# Designing an antibody Fv against a Cytophagales HMA domain

The binder covers a face of β-strands and an adjoining acidic loop on an HMA domain-containing protein from Cytophagales. The strands offer hydrophobic and basic side chains, with the target's termini nearby. Every structure and binding outcome here is a computed prediction, with no affinity measurement behind it.

Target sequence: MSIILFVTNIQHSDLEMLGAVLGDIPGVVKWTIDLEDCDHVLRIVGNGVCSDMLQGKLNEAGFTCRRMLDS

Starting Fv: VH: EVQLQQSGAELVKPGASVKLSCKASGYTSKYGYFHWVKQRPGRGLEWIGRISTRSGDTKYNLKFKSKATLTVDKPSSTAYMQLSSLTSEDSAVYYCARDDYTDESYSLYWGQGTTLTVSS VL: QAVVTQESALTTSPGETVTLTCRSSTGIDPYLSEPNWVQEKPRHLFTGLIGGFGSRVPGVPARFSGSLIGNKAALTITGAQTEDEAIYFCALYSNSRYVFGGGTKLTVL

The two are predicted to dock like this:
């Protein structure tokens, strides 16, 4: 299991579409979004999921997102 | 594992202010929040608010927005809560708790509590 | 504003399975966070049991499990032990704040 974090522009109105996009991605186990955080942090629990692929799929769906890096 | 150490018990007079502290030790990342919680007998637990260790951004329970001020010192991993214009209603045990986006369980780790007594 | 309701008290016996419940008056939004469960033991000892997504906190015994169905969260203790006698709080994230239930006092006799 790995934790992948994104900075996003996701809003509450986007949640249905976000769930559909993430539900189609093999290896995404669970996800949450903290809409009260200033970066609208998307937290993904994945099993064998590449963060670059996740970002690409989210960007293709129209979501602005970038990885949060721990450095 | 994260451990939280809170400052000691306080006895203060009505109308004063007090500043409580909560220091995190052990493994912590910048992607966490400090939360503050009030406990009074028979009143359960009340969430006061949270502060981001990354950005310093705060969110408050509206009930406490004029009462509590949350700050954080990032280098020391220490959160502070100032309570102003104290009354007997502020007498309680105050807890800090911390979560972290990088923690697999994404759960709260609790401090030991600080007892505040406001006595006239 | 959400009101979170828990049983005020439950009694069980060692070895039995007991389920504590937690209900929000406004519902639970699983996309924002799932319920957290916290144990309070004497002398104000608070220990997280179940974090977001129903995940058991590392070091918490396997007999503790969390679930969420609709607007109802449940904490199940499979094979209760005498040391499980405690007060259990649920915390739900709703409308930009955590809301705690009133706590359930579990007695193990």
């Amino acid at each position: 299991m790995s934790i992948i974090l994104f900075v996003t522009n996701i809003q509450h109105s986007d949640l249905e579409m976000l769930g559909a996009v993430l539900g189609d991605i093999p290896g995404v186990v669970k996800w949450t979004i903290d809409l009260e955080d200033c970066d609208h942090v998307l937290r993904i629990v994945g099993n064998g999921v590449c963060s670059d692929m996740l970002q690409g799929k989210l960007n293709e769906a129209g979501f602005t997102c970038r990885r949060m890096l721990d450095s | 594992e994260v451990q939280l150490q809170q400052s000691g018990a306080e006895l203060v007079k009505p109308g004063a202010s007090v500043k409580l502290s909560c220091k995190a030790s052990g493994y912590t990342s910048k992607y966490g929040y400090f939360h503050w919680v009030k406990q009074r007998p028979g009143r359960g637990l009340e969430w006061i608010g949270r502060i981001s260790t990354r950005s310093g951004d705060t969110k408050y329970n509206l009930k406490f927005k004029s009462k509590a001020t949350l700050t954080v010192d990032k280098p020391s991993s220490t959160a502070y809560m100032q309570l102003s214009s104290l009354t007997s209603e502020d007498s309680a045990v105050y807890y800090c708790a911390r979560d972290d986006y990088t923690d697999e369980s994404y759960s709260l780790y609790w401090g030991q509590g600080t007892t505040l007594t406001v006595s006239s | 504003q959400a009101v979170v309701t828990q049983e005020s008290a439950l009694t069980t016996s060692p070895g039995e399975t007991v389920t504590l419940t937690c209900r929000s008056s406004t519902g639970i939004d699983p996309y924002l966070s799932e319920p957290n469960w916290v144990q309070e033991k004497p002398r104000h000892l608070f220990t997280g049991l179940i974090g977001g997504f129903g995940s058991r906190v590392p070091g918490v015994p396997a007999r503790f499990s969390g679930s969420l169905i609709g607007n109802k969260a449940a904490l199940t203790i499979t094979g209760a032990q005498t040391e499980d006698e405690a007060i259990y709080f649920c915390a739900l994230y709703s409308n930009s704040r955590y809301v705690f239930g009133g706590g359930t006092k579990l007695t193990v006799l």

Numbering is sequential along each chain, rather than by an antibody scheme. Each round edits the parent, the best design so far.

## The strand face and its edge

Round 1 combines heavy-chain D57T with light-chain L32R/G54D, and the predicted affinity trails the parent's. In CDR-H2, position 57 loses its packing on target C38. In CDR-L1, the arginine trades target L35 for H12 and L15, while the new CDR-L2 aspartate only grazes target K30. The lost packing may outweigh the gains, but no edit is isolated.

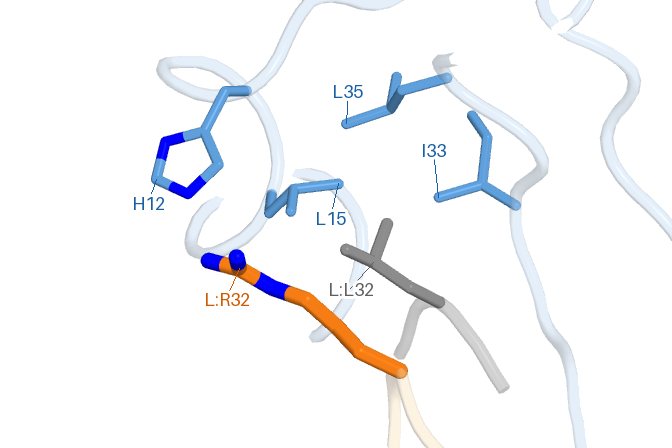
Light-chain L32R beside target H12, L15, I33 and L35, with the old side chain gray, the new one orange and target residues blue. The close-ups each come from a single predicted structure, whose polar contacts are dashed; the discussion ignores those that don't recur across predictions.

In round 2, the heavy-chain D103G variant shows poorer predicted binding. This CDR-H3 position switches its backbone hydrogen bond from target R43 to the backbone of I3, and heavy-chain R50 loses its salt bridge to target D34. Glycine may loosen the loop, and it removes an acid near basic target residues.

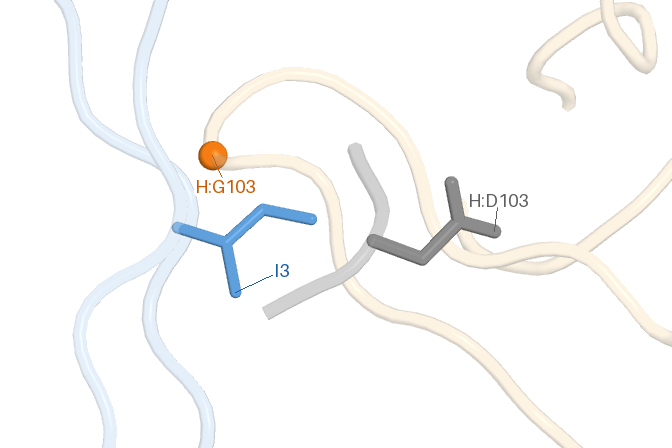
Heavy-chain D103G near target I3, with the old binder laid onto the new pose.

Scoring light-chain Y31N in round 3 suggests better binding to the target. Like the tyrosine, the CDR-L1 asparagine packs on target W31 and pairs backbone to backbone with I33, but it adds a hydrogen bond to the W31 backbone. That bond may help, as may shedding a rigid ring at the strand edge. The edit carries forward.

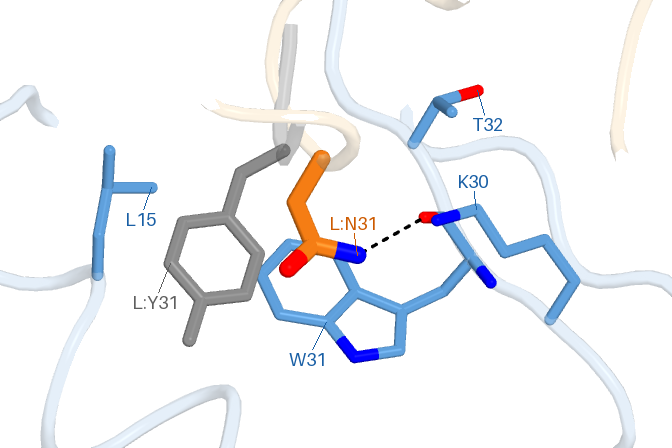
Light-chain Y31N with target L15, K30, W31 and T32.

## The acidic loop and its surroundings

Round 4 makes heavy-chain R50Y and light-chain Y93Q/S96D, and predicted affinity falls far below the parent's. In the parent, heavy-chain R50 forms a salt bridge with target D34, and both CDR-L3 residues touch target E36. The variant cannot be placed reliably, but removing a positive charge and adding a negative one plausibly suits this acidic loop badly.

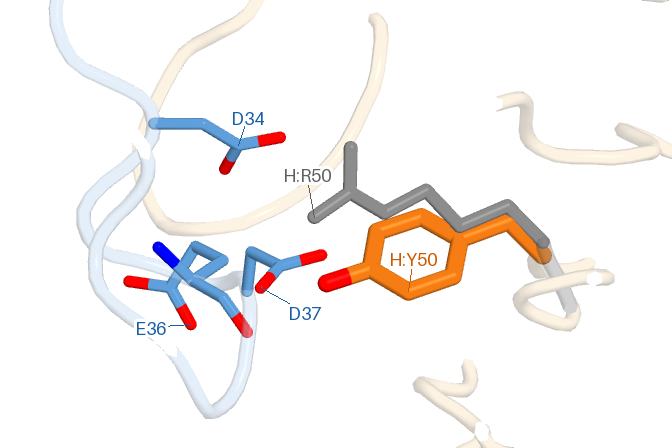
Heavy-chain R50Y near target D34, E36 and D37, with the variant laid onto the earlier pose.

The round 5 variant, heavy-chain Y33L with light-chain N31T, shows much poorer predicted binding. Leucine cannot make the CDR-H1 tyrosine's hydrogen bond to target D37, and branched threonine may fit less well against target W31. With no dependable pose, both explanations are tentative.

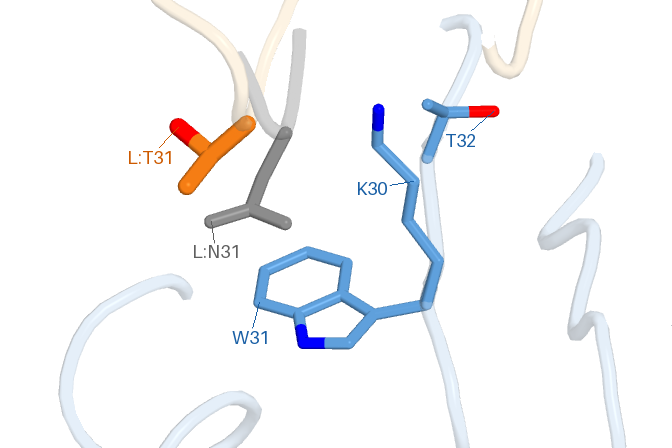
Light-chain N31T with target K30, W31 and T32.

Scoring light-chain P30F/S55W/Y93R in round 6 suggests improved binding. Position 30 remains a glancing contact with target W31, while the CDR-L2 tryptophan reaches target M1, where serine had no lasting partner. Position 93 gives up target E36, which light-chain N95 now packs on, and light-chain N31 loses its hydrogen bond to the target W31 backbone. Added hydrophobic cover and a positive charge near the acidic loop could both contribute. All three edits carry forward.

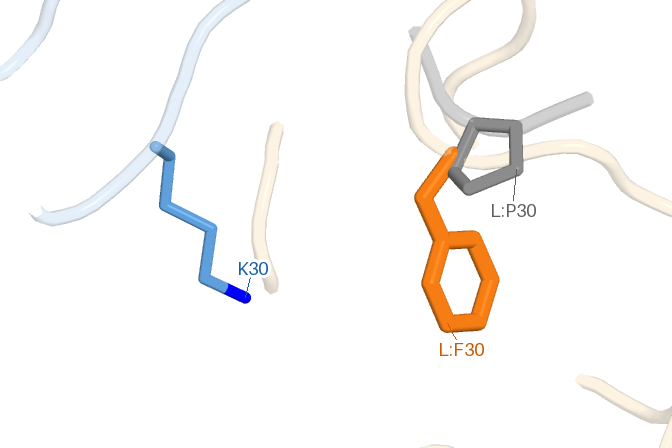
Light-chain P30F near target K30.

Round 7 brings heavy-chain R54H/D103S, with a predicted affinity well short of the parent's. The CDR-H2 arginine forms salt bridges with target D37 and D39 and packs on M68, whereas histidine merely brushes D39. Serine retains the backbone bond to target R43. The contacts point toward the shorter, largely neutral histidine, although losing the acid at 103 may also cost something.

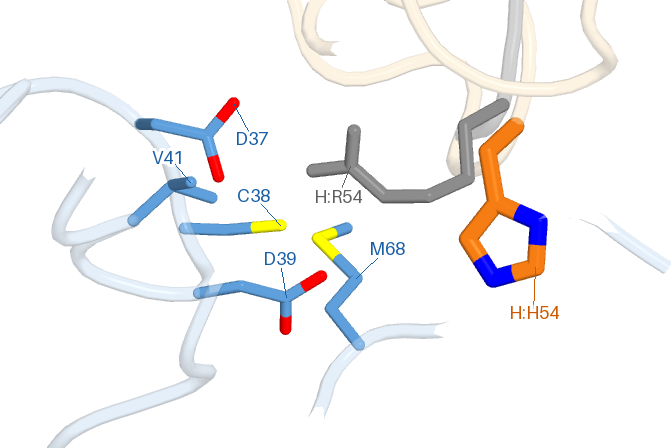
Heavy-chain R54H with target D37, C38, D39, V41 and M68.

## The C-terminal segment and central strands

In round 8, the variant with heavy-chain Y31R and light-chain F53Y/R97G shows far weaker predicted binding. The CDR-H1 arginine gains a salt bridge to target D70 but loses the tyrosine's packing on L5 and L69. Light-chain Y53 hydrogen-bonds to target R43 and leaves W31 and V45, while glycine abandons the CDR-L3 salt bridge to target E36. The new polar contacts apparently cannot cover these losses.

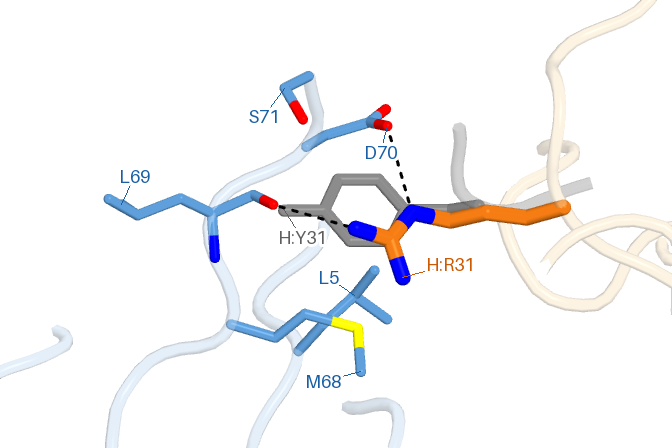
Heavy-chain Y31R with target L5, M68, L69, D70 and S71.

Scoring heavy-chain Y33L/E104G in round 9 suggests much worse binding, with no trustworthy pose. The parent uses these positions for a hydrogen bond to target D37 and a backbone bond to target R43. Y33L is shared with round 5, which casts suspicion on it, though it is never tested alone and glycine could also unsettle CDR-H3.

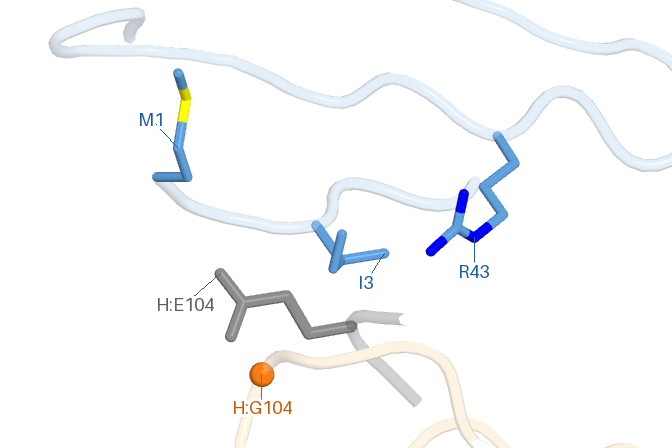
Heavy-chain E104G near target M1, I3 and R43, with the variant laid onto the earlier pose.

Round 10 introduces light-chain F53W/S96R, and predicted affinity drops far below the parent's. Phenylalanine packs on target K30, W31 and V45, but tryptophan keeps only K30, perhaps because it fits the site less well. Position 96 converts a hydrogen bond with target D34 into a salt bridge, so a complementary charge does not guarantee a gain.

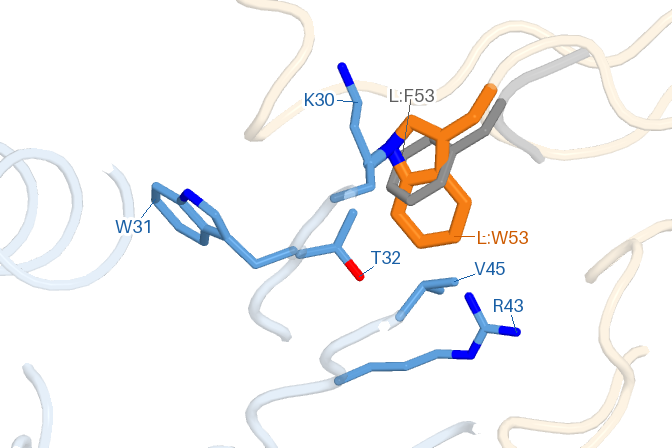
Light-chain F53W with target K30, W31, T32, R43 and V45.

## From the acidic loop to the helix

The light-chain R97Y variant of round 11 shows much poorer predicted binding. Arginine packs against target E36 and pairs with its charge, while tyrosine holds no stable contact. This lone edit is the clearest evidence that the pairing matters, and it agrees with the glycine result in round 8.

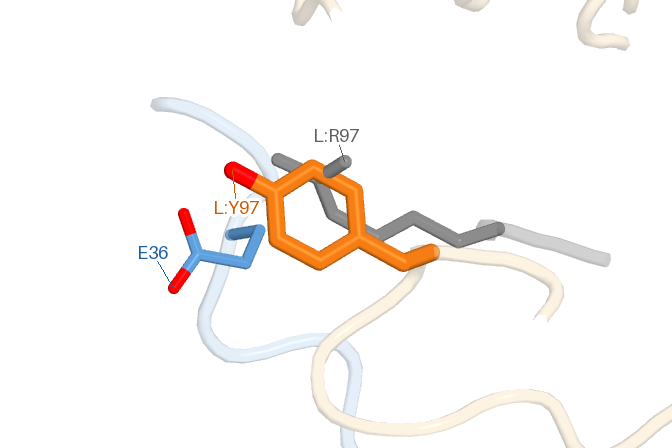
Light-chain R97Y beside target E36.

Scoring light-chain N31R in round 12 suggests essentially unchanged binding, so the parent stays. Arginine keeps the packing on target W31, reaches L15 in the helix and pairs with the I33 backbone. The position seems to accept polar side chains of quite different lengths, and the extra contacts bring no clear benefit.

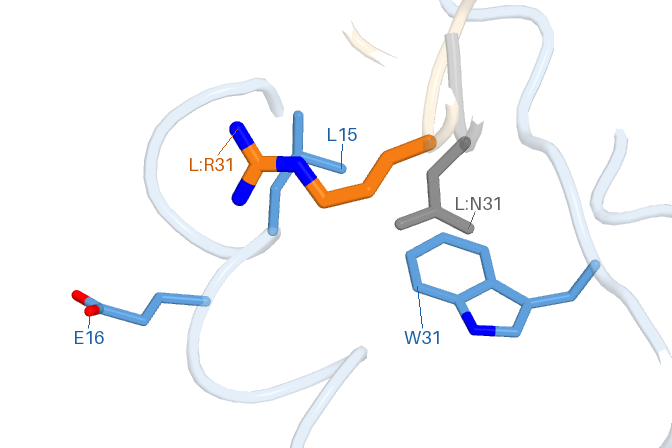
Light-chain N31R with target L15, E16 and W31.

Round 13 makes heavy-chain R50H/R54T/K59R, whose predicted affinity trails the parent's by a wide margin. In the parent, heavy-chain R50 only skims target E36 and D37, and heavy-chain K59 packs on E36. The variant has no reliable pose, but threonine cannot reproduce the salt bridges from position 54 to target D37 and D39. As in round 7, stripping positive charge from CDR-H2 is a likely cause.

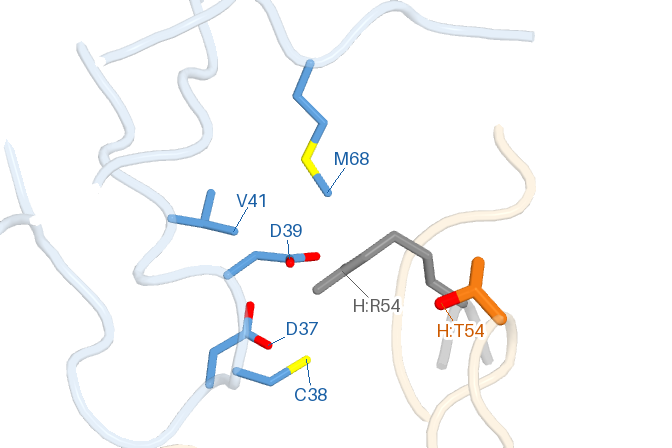
Heavy-chain R54T with target D37, C38, D39, V41 and M68.

In round 14, the variant pairing heavy-chain K59Q with light-chain F53Y shows poorer predicted binding. Glutamine still packs on target E36 and adds a hydrogen bond to its backbone, but carries no charge. Tyrosine again bonds to target R43 and leaves W31, while heavy-chain E104 loses its backbone bond to R43. Either the missing charge or the shifted ring could be responsible.

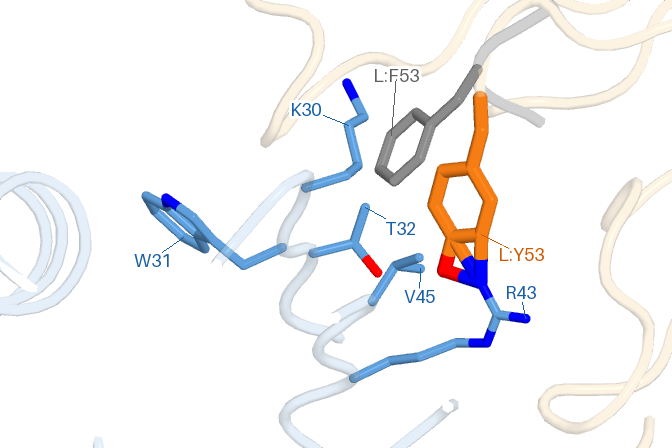
Light-chain F53Y with target K30, W31, T32, R43 and V45.

Scoring light-chain L32I in round 15 suggests about the same binding, and the parent is retained. Both isomers pack on target L15, so this hydrophobic contact appears indifferent to where the side chain branches.

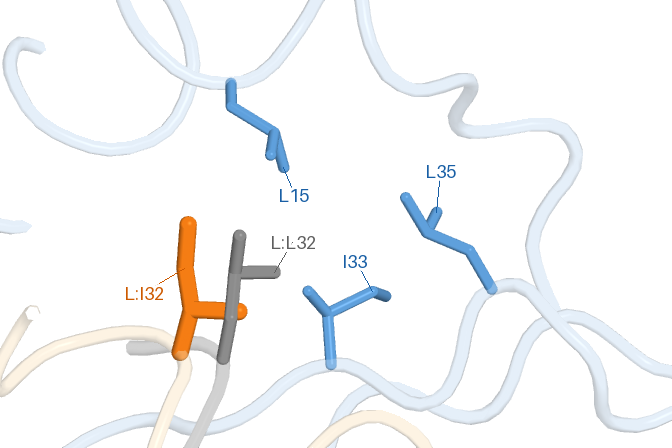
Light-chain L32I with target L15, I33 and L35.

## The loop tip and the terminal strands

Round 16 makes heavy-chain S52Y/D103E, and the predicted affinity exceeds the parent's. Where the CDR-H2 serine had no consistent contact, tyrosine packs on target C38 and D39 and hydrogen-bonds to D39. Glutamate, longer than aspartate, exchanges the backbone bond to target R43 for packing on I3 and L5 and a salt bridge with R67. Heavy-chain R54 lets go of target D37 and M68 but keeps D39. Greater reach plausibly helps at both edited positions, though their shares are unknown, and both edits carry forward.

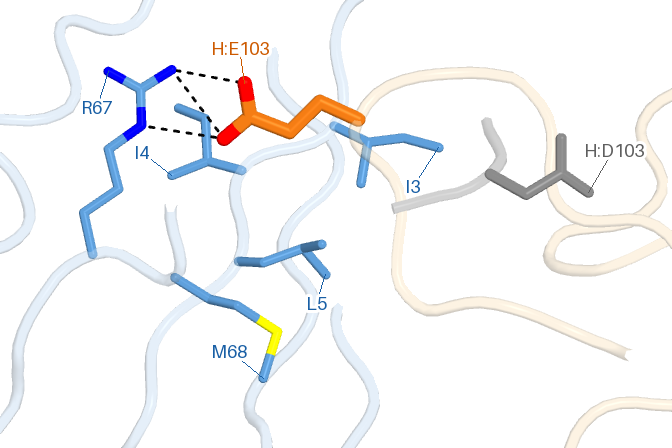
Heavy-chain D103E with target I3, I4, L5, R67 and M68, with the old binder laid onto the new pose.

## The resulting interface

The best design overall carries heavy-chain S52Y/D103E and light-chain P30F/Y31N/S55W/Y93R. It is predicted to bind far better than the start, with a confidently modelled interface.

Final Fv: VH: EVQLQQSGAELVKPGASVKLSCKASGYTSKYGYFHWVKQRPGRGLEWIGRIYTRSGDTKYNLKFKSKATLTVDKPSSTAYMQLSSLTSEDSAVYYCARDDYTEESYSLYWGQGTTLTVSS VL: QAVVTQESALTTSPGETVTLTCRSSTGIDFNLSEPNWVQEKPRHLFTGLIGGFGWRVPGVPARFSGSLIGNKAALTITGAQTEDEAIYFCALRSNSRYVFGGGTKLTVL

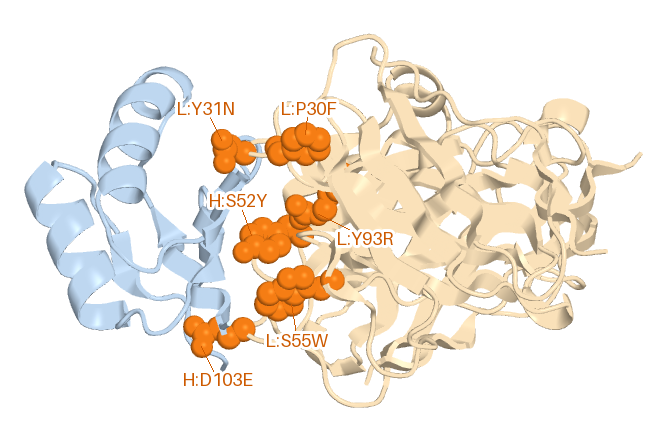
The final complex, with the target pale blue, the binder pale orange and side chains that differ from the start as orange spheres.

## What this target wants

At the target's acidic loop, the predictions favor long basic side chains and hydrogen-bonding tyrosines. Light-chain R97 against target E36 has the most direct support. In the final model, heavy-chain R54 and Y52 engage target D39, heavy-chain Y33 and Y101 bond to target D37, and light-chain R93 pairs with target D34, though it also lies near the like charge of target R43.

On the strands, they favor phenylalanine at light-chain 53, over target W31 and V45, and asparagine or arginine at light-chain 31. Leucine or isoleucine at light-chain 32 serves against target L15. Light-chain W55 covers target M1, I3 and V45, and heavy-chain E103 reaches target R67, although both arrived alongside other edits.

The predictions argue against replacing light-chain R97 or putting glycine at heavy-chain 103. On evidence from combined edits, they also discourage removing positive charge from CDR-H2, replacing heavy-chain Y31 or Y33, and changing the ring at light-chain 53. A new salt bridge is best weighed against the packing and hydrogen bonds lost with it.